Nanobody design against a bacterial response regulator

An arginine stands out on one helix of the target, a bacterial response regulator, where the starting nanobody meets it with two aspartates and a phenylalanine. Around it, small hydrophobic patches lie among charged side chains. Every structure and binding outcome described here comes from computational prediction, not measurement.

Target sequence: MNGEHSPKFVAIVDDDQSVQSALKDLLESAGLSARCFGSAEEFLESDWRREIACLVTDVRMPGMSGLELQARLKAEGSLTPIIFITAHGDAKLRSRAMTAGAIEFLSKPFDDDFLLDRVRAALGG

Starting nanobody: QVQLVESGGGLVQAGGSLRLSCAASGSISRILMMGWYRQAPGKQRELVAAIFPDGDIKYADSVKGRFTLSRDNAKNTVYLQMNSLKPEDTAVYYCNVIADGDYWGQGTQVTVSS

Predicted structure:
């Protein structure tokens, strides 16, 4: 039992503040705790190893992309589930993300219930 | 389709040095990470060192100060200089490149005798 992780959060990484707010509201309306980060760099500077149970991230962001974030988490030995949400999902980006182990890759618009189901599955239940 | 060619493994006495190299060839898209993992018998594969597009390098704690990762971008090649080798460094070392997919070398044996 991991006592240091009693409350766990879903991390939202997206440079668009309106997307951050919408995803946070959706997750919180479903009873899930969420934290927003405006960049992959900001996320990596946080205590993510101890606090984050699932990562919902955009693919295309200024600076470090979501795919680069995925590669860094893999190098850090992280098993944190990753779900990508993006306005511009193409088959190449989807293939890269899924081959590298992403749980799901969603293009906007997406079904809110489907996203919630995937997040709950990532959290074990 | 990417091919990885690894070299530099072998048998060395404790305290010695080895240099591993890994050259990536084929249809290479933008590389997101190049590095080395290792796997000792009966253990899980673990990161040794990785370099990212911005030049940032991550090392496993067990090798910091002894191993140095470097990259030649013109040749799509990464090098692992392994100094002050210990018997616990004995493992198969695998080159790993993340680009349009997740590519792995065949592995090269490193054996450090006491």
């Amino acid at each position: 039992m991991n006592g240091e992780h009693s409350p766990k959060f879903v991390a939202i990484v997206d440079d668009d503040q309106s997307v951050q707010s919408a995803l946070k509201d959706l997750l919180e309306s479903a009873g899930l705790s969420a934290r927003c980060f405006g960049s992959a760099e900001e996320f990596l500077e946080s205590d993510w190893r101890r606090e984050i149970a699932c990562l919902v991230t955009d693919v295309r962001m200024p600076g470090m992309s979501g795919l680069e974030l995925q590669a860094r988490l893999k190098a850090e030995g992280s098993l944190t589930p990753i779900i990508f949400i993006t306005a511009h999902g193409d088959a190449k980006l989807r293939s890269r993300a899924m081959t590298a182990g992403a749980i799901e890759f969603l293009s906007k618009p997406f079904d809110d219930d489907f996203l919630l189901d995937r997040v709950r599955a990532a959290l074990g239940g | 389709q990417v091919q990885l060619v690894e070299s530099g493994g072998g048998l060395v006495q404790a305290g010695g040095s080895l240099r591993l190299s890994c050259a990536a060839s084929g249809s290479i898209s933008r590389i997101l990470m190049m590095g080395w993992y290792r796997q000792a018998p009966g253990k899980q594969r673990e990161l040794v060192a990785a370099i990212f597009p911005d030049g940032d390098i991550k090392y496993a704690d067990s090798v910091k100060g002894r191993f140095t990762l470097s990259r030649d971008n013109a040749k799509n090649t990464v090098y692992l200089q392994m100094n002050s080798l210990k018997p616990e460094d004995t493992a198969v070392y695998y080159c790993n490149v993340i680009a349009d997919g997740d590519y792995w070398g065949q592995g090269t044996q490193v054996t450090v005798s006491s």

Residues are numbered sequentially along each chain, not by an antibody scheme. The arginine is target Arg72. In the binder's CDR2, Asp54 and Asp56 form salt bridges with it, Phe52 lies against it and target Ala75, and Lys58 pairs with target Glu76 near target Arg49. In CDR3, Ile98 rests on target Ala71 and Lys74, and Asp102 pairs with that lysine. CDR1 Leu32 covers target Leu67, and framework Leu47 meets target Ala75. Each trial mutates the parent, meaning the best binder so far.

Trial 1. For the P53I/D100S variant, the predicted strength of binding shrinks. In the parent, Pro53 in CDR2 only grazes target Glu68, as Asp100 in CDR3 does target Arg96. The variant cannot be placed reliably, which such marginal contacts do not explain. The starting design remains the parent.

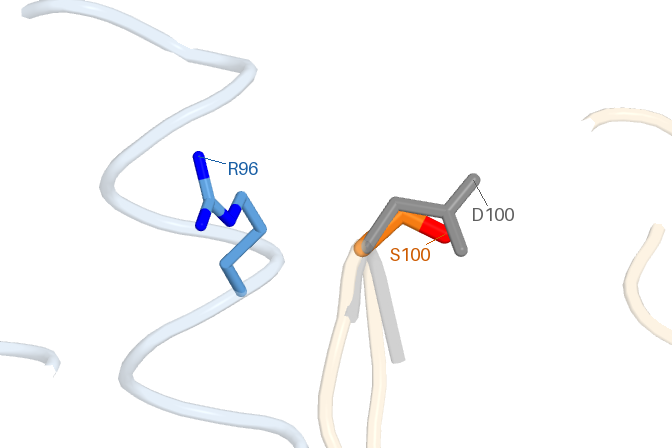
D100S beside target Arg96, with the old side chain gray, the new one orange and the target's residue blue. Throughout, dashed lines are the polar contacts of just the one model drawn; the discussion ignores those that don't recur across predictions.

Trial 2. F52Y with D102F is a large predicted loss for binding. The mutations add a hydroxyl to the ring over target Arg72 and Ala75 and remove the charge paired with target Lys74. No dependable pose emerges, and either change could be responsible.

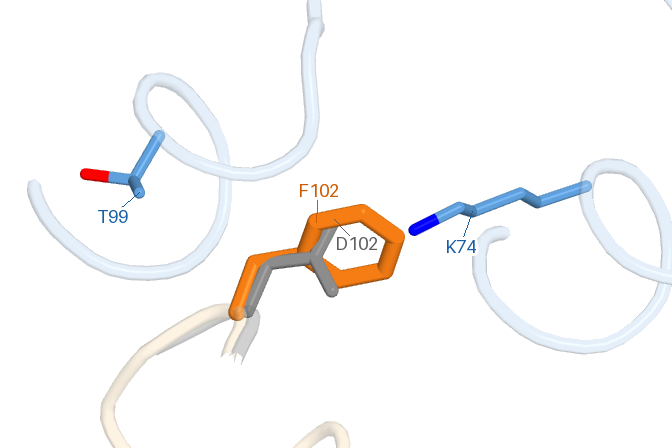
D102F, overlaid on the parent's pose, with target Lys74 and Thr99.

Trial 3. The S29T/F52H variant is predicted to bind the target worse. Binder Ser29 in CDR1 only brushes target Arg96, whereas Phe52 is central to the interface. A smaller, more polar histidine may cover target Arg72 and Ala75 less well, though the variant's placement is uncertain.

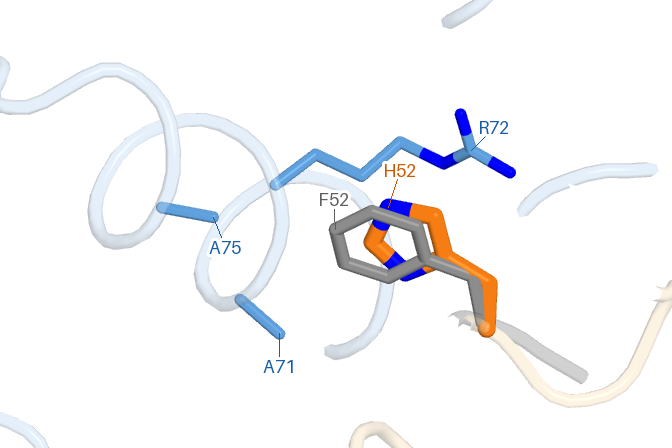
F52H, overlaid on the parent's pose, with target Ala71, Arg72 and Ala75.

Trial 4. The I98L/D102L variant should, by prediction, bind the target much less tightly than the parent. One leucine changes the branching of the side chain on target Ala71 and Lys74, and the other cannot form a salt bridge with that lysine. Without a trustworthy pose, the new contacts are unknown.

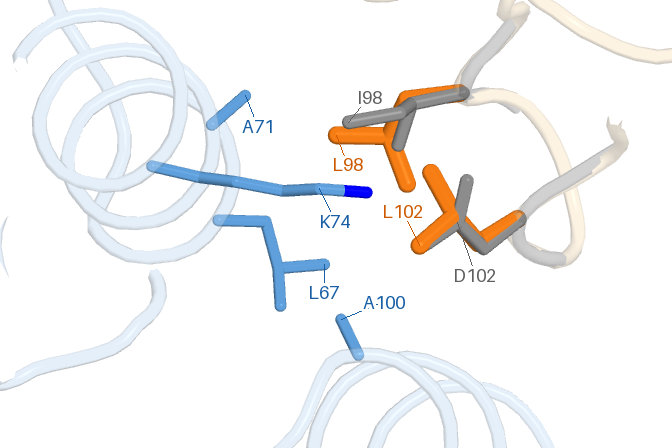
I98L and D102L, overlaid on the parent's pose, with target Leu67, Ala71, Lys74 and Ala100.

Trial 5. For the F52Q/P53I variant, the computed strength of binding shrinks sharply. A flexible, polar glutamine replaces the flat ring against target Arg72 and Ala75, while the proline near target Glu68 no longer restrains CDR2. Either change could explain why the variant finds no clear position.

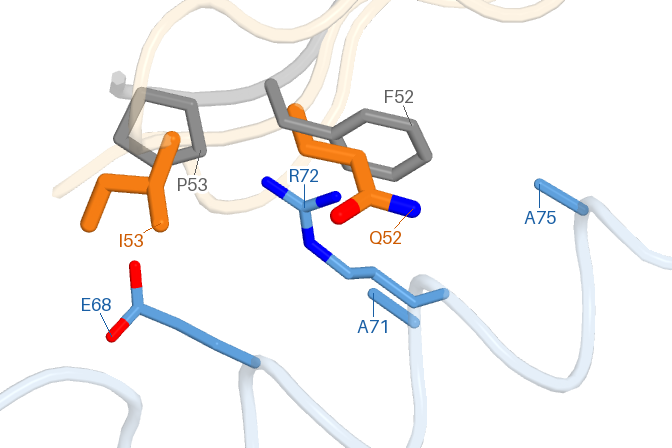
F52Q and P53I, overlaid on the parent's pose, with target Glu68, Ala71, Arg72 and Ala75.

Trial 6. P53I with D102L is a large loss for modelled binding. The parent's light touch on target Glu68 and salt bridge to target Lys74 give way to an uncertain pose. P53I fares less badly alongside D100S in trial 1, which suggests that losing the salt bridge is costly.

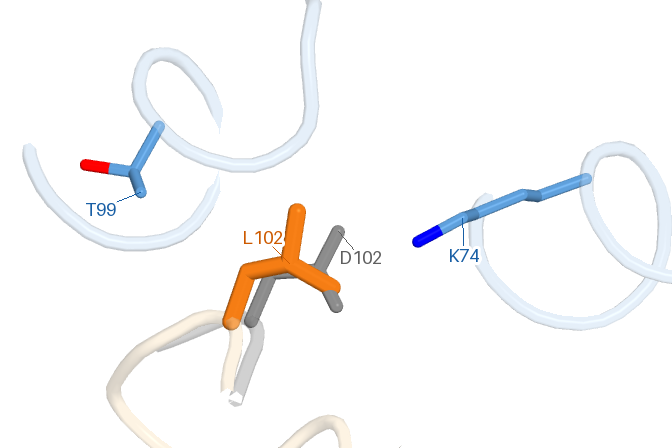
D102L, overlaid on the parent's pose, with target Lys74 and Thr99.

Trial 7. The A50P/N96L variant binds the target worse in the prediction. Binder Ala50 in CDR2 and Asn96 in CDR3 scarcely reach target Ala75 and Lys74, respectively, and the variant has no reliable placement. The contacts offer little explanation, although proline could distort the backbone leading into CDR2.

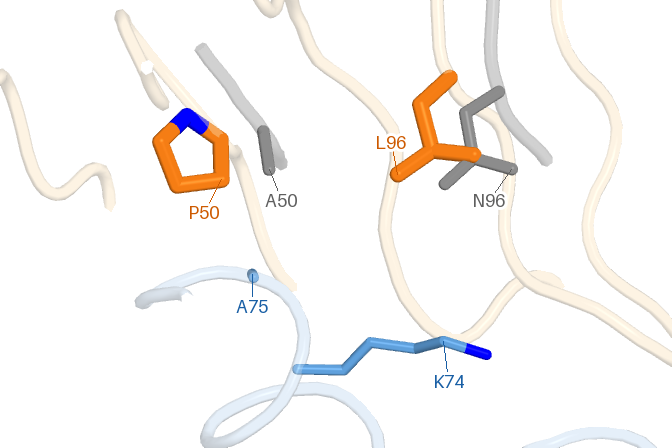
A50P and N96L with target Lys74 and Ala75.

Trial 8. The F52L/N96M variant is expected to bind the target much less tightly than the parent. Leucine stays hydrophobic but lacks the aromatic face that meets target Arg72 and Ala75, and methionine adds length where asparagine just reaches target Lys74. Lost packing or crowding is plausible, but the pose is too uncertain to tell.

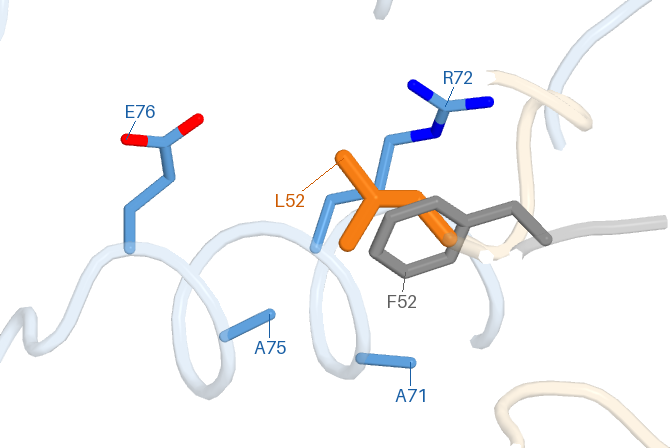
F52L, overlaid on the parent's pose, with target Ala71, Arg72, Ala75 and Glu76.

Trial 9. For the D54S/K58H variant, the predicted strength of binding shrinks. The parent's salt bridges to target Arg72 and Glu76 both lose their charged partner, and no convincing pose results. That probably outweighs any relief from removing the lysine's positive charge near target Arg49.

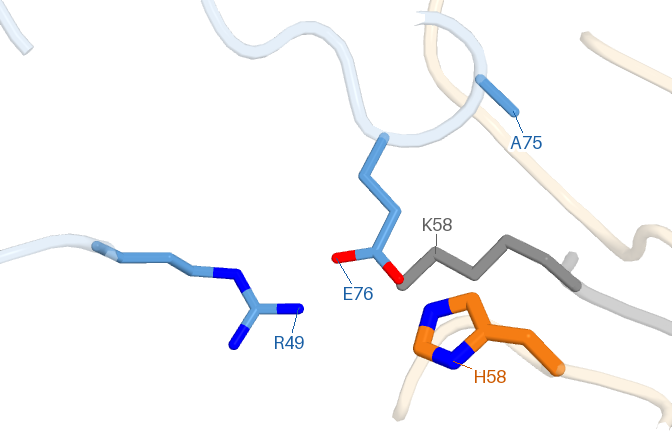
K58H with target Arg49, Ala75 and Glu76.

Trial 10. F52V with I98L is a computed loss for binding. Both parent residues press on the helix carrying target Ala71, Arg72, Lys74 and Ala75. A short valine and a differently branched leucine may cover it less fully, though their contacts cannot be assigned. The starting design is still the parent.

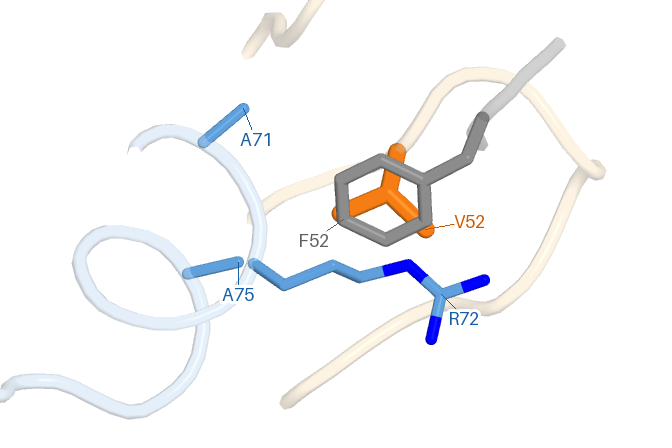
F52V with target Ala71, Arg72 and Ala75.

Trial 11. The I98F/D100N variant is predicted to bind the target better. Binder Phe98 keeps the contacts with target Ala71 and Lys74 and extends to target Gln70 and Ala100, while binder Met33 now leans on the same lysine. Binder Asn100, like the aspartate, only skims target Arg96. The broader ring is the likelier cause, though neither mutation is tested alone. Both carry forward.

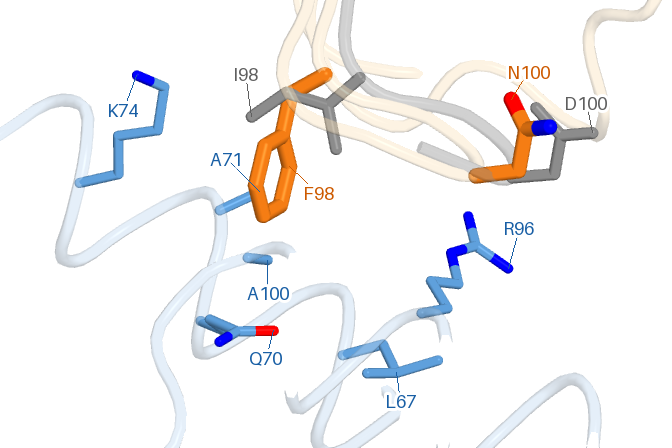
I98F and D100N with target Leu67, Gln70, Ala71, Lys74, Arg96 and Ala100.

Trial 12. The L32F/F52V variant should, by prediction, bind the target far less tightly than the parent. In this parent, Leu32 sits against target Leu67 and Arg96, where a ring may be too bulky, and valine again removes the aromatic cover from target Arg72 and Ala75. The variant has no settled pose and is dropped.

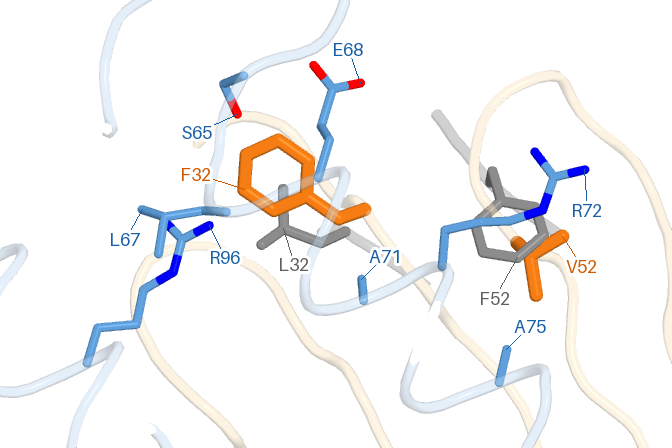
L32F and F52V with target Ser65, Leu67, Glu68, Ala71, Arg72, Ala75 and Arg96.

Trial 13. For the P53V/N100T variant, the predicted strength of binding persists at about the parent's level. Valine makes fuller contact with target Glu68 than proline does, and threonine remains marginal at target Arg96. Proline thus seems dispensable, but nonpolar contact with a glutamate may earn little. The parent is unchanged.

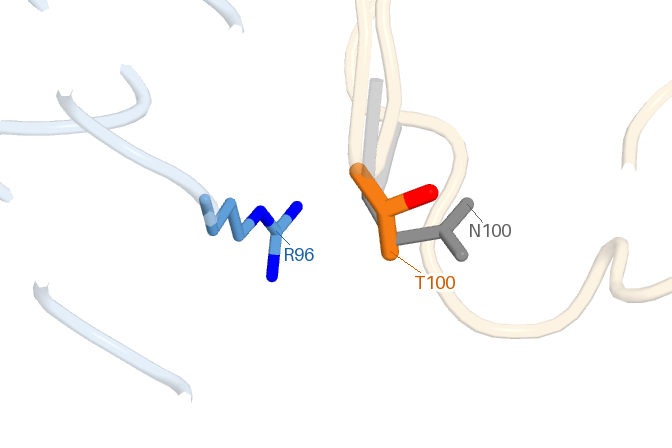
N100T with target Arg96.

Trial 14. P53R with D54Q is a predicted gain for binding. Binder Arg53 turns a glancing contact with target Glu68 into a salt bridge. At binder position 54, the salt bridge to target Arg72 gives way to hydrogen bonds with both Glu68 and Arg72. Polar partners appear to suit this glutamate, and both mutations join the parent.

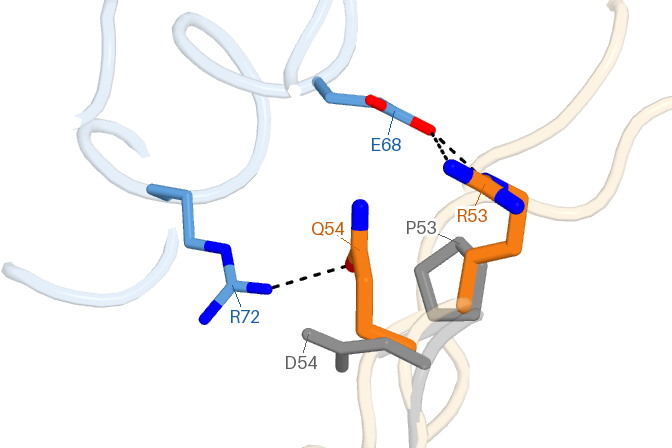
P53R and D54Q with target Glu68 and Arg72.

Trial 15. The L32G/N100Y variant binds the target far worse in the prediction. Glycine deletes a side chain that by now touches target Leu67, Glu68 and Arg96, and it may loosen CDR1. Tyrosine adds bulk where asparagine hardly meets target Arg96. No credible pose is found, and neither mutation is kept.

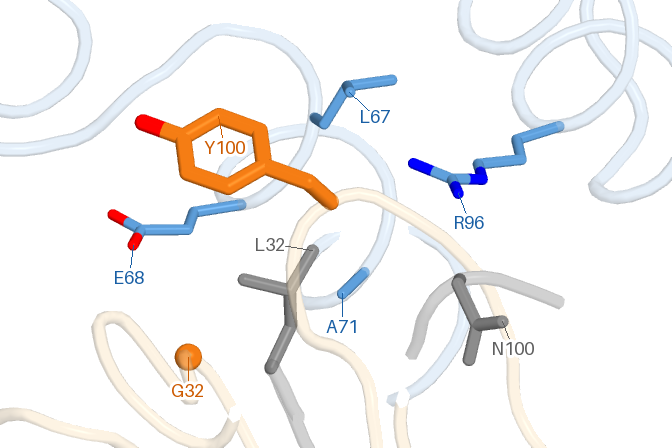
L32G and N100Y with target Leu67, Glu68, Ala71 and Arg96.

Trial 16. The R30E/N96A variant is expected to bind the target more tightly than the parent. Binder Arg30 in CDR1 makes a backbone hydrogen bond to target Arg96 but brings two positive charges together. Glu30 instead lies against that arginine and forms a salt bridge, a plausible source of the gain. Binder Ala96 gives up the asparagine's faint contact with target Lys74.

The wider interface shifts too. Binder Leu32 reaches target Ala71, binder Phe98 reaches target Ala75, and framework Tyr37 hydrogen-bonds to the Ala75 backbone. Binder Met33 and Leu47 lose their packing, and Gln54 loses its hydrogen bond to target Arg72. Either mutation may contribute, and both carry forward.

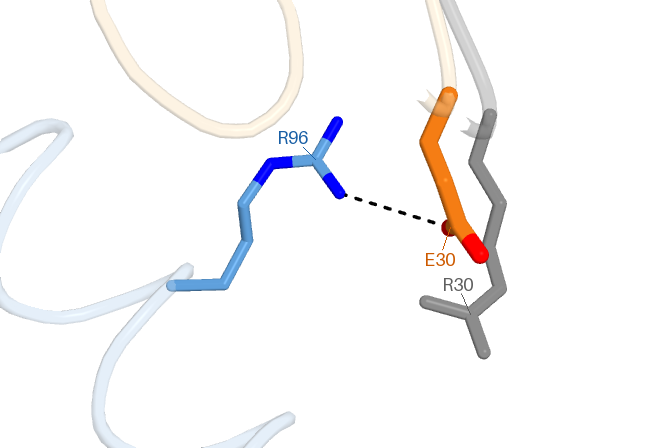
R30E with target Arg96.

Trial 17. For the E30Y/L32S variant, the modelled strength of binding shrinks. Tyrosine rests on target Arg96 and makes a backbone hydrogen bond to it, but the salt bridge is gone. Serine hydrogen-bonds to the same arginine in place of leucine's packing on target Leu67 and Ala71, and binder Gln54 regains its bond to target Arg72. The added hydrogen bonds apparently do not repay those losses, so the parent stays.

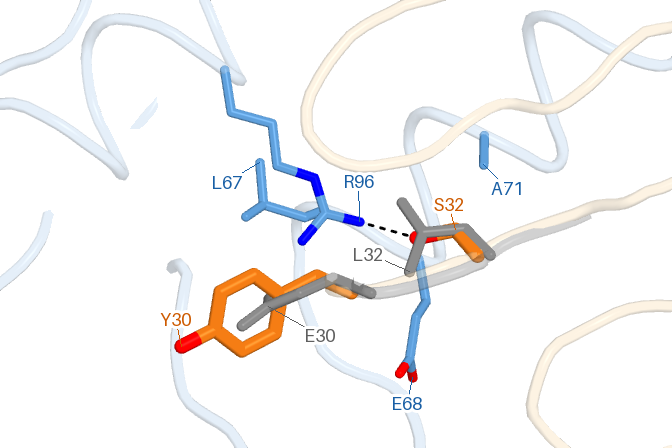
E30Y and L32S with target Leu67, Glu68, Ala71 and Arg96.

Trial 18. L32R with N100H is a large predicted loss for binding. Arginine puts a charge where leucine covers target Leu67 and Ala71, near the positive target Arg96, while histidine replaces an asparagine on the fringe. Burying that charge may be unfavorable, but the variant's pose is unresolved.

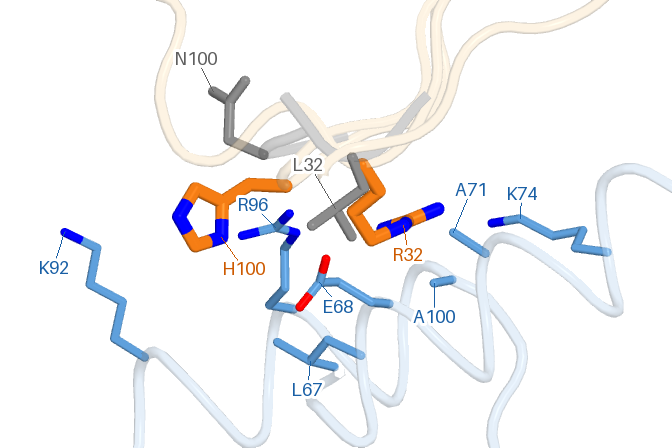
L32R and N100H, overlaid on the parent's pose, with target Leu67, Glu68, Ala71, Lys74, Lys92, Arg96 and Ala100.

The best design is the trial 16 variant, carrying R30E, P53R, D54Q, N96A, I98F and D100N. It is predicted to bind far better than the start, and its interface is modelled with confidence.

Final nanobody: QVQLVESGGGLVQAGGSLRLSCAASGSISEILMMGWYRQAPGKQRELVAAIFRQGDIKYADSVKGRFTLSRDNAKNTVYLQMNSLKPEDTAVYYCAVFANGDYWGQGTQVTVSS

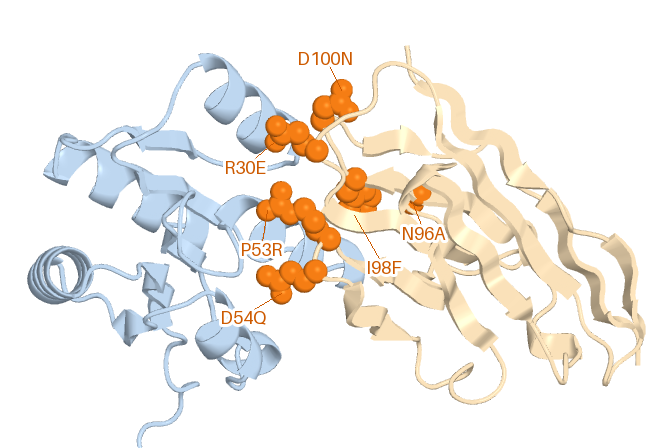
The final complex, with the target pale blue, the binder pale orange and side chains that differ from the start as orange spheres.

The predictions favor a hydrophobic center on the binder: Phe52 against target Arg72 and Ala75, Phe98 across target Ala71, Lys74 and Ala75, and Leu32 over target Leu67 and Ala71. Around it they favor complementary charges, with binder Glu30, Arg53, Asp56 and Asp102 paired respectively with target Arg96, Glu68, Arg72 and Lys74. Binder Tyr37 adds a hydrogen bond to the target backbone, and Lys58 rests on target Glu76.

Because mutations come in pairs, single-position lessons are inferences. The predictions disfavor variants that replace binder Phe52, make Asp102 hydrophobic, or exchange Leu32 for a tiny, polar, charged or aromatic residue. They also argue against a positive charge facing target Arg96.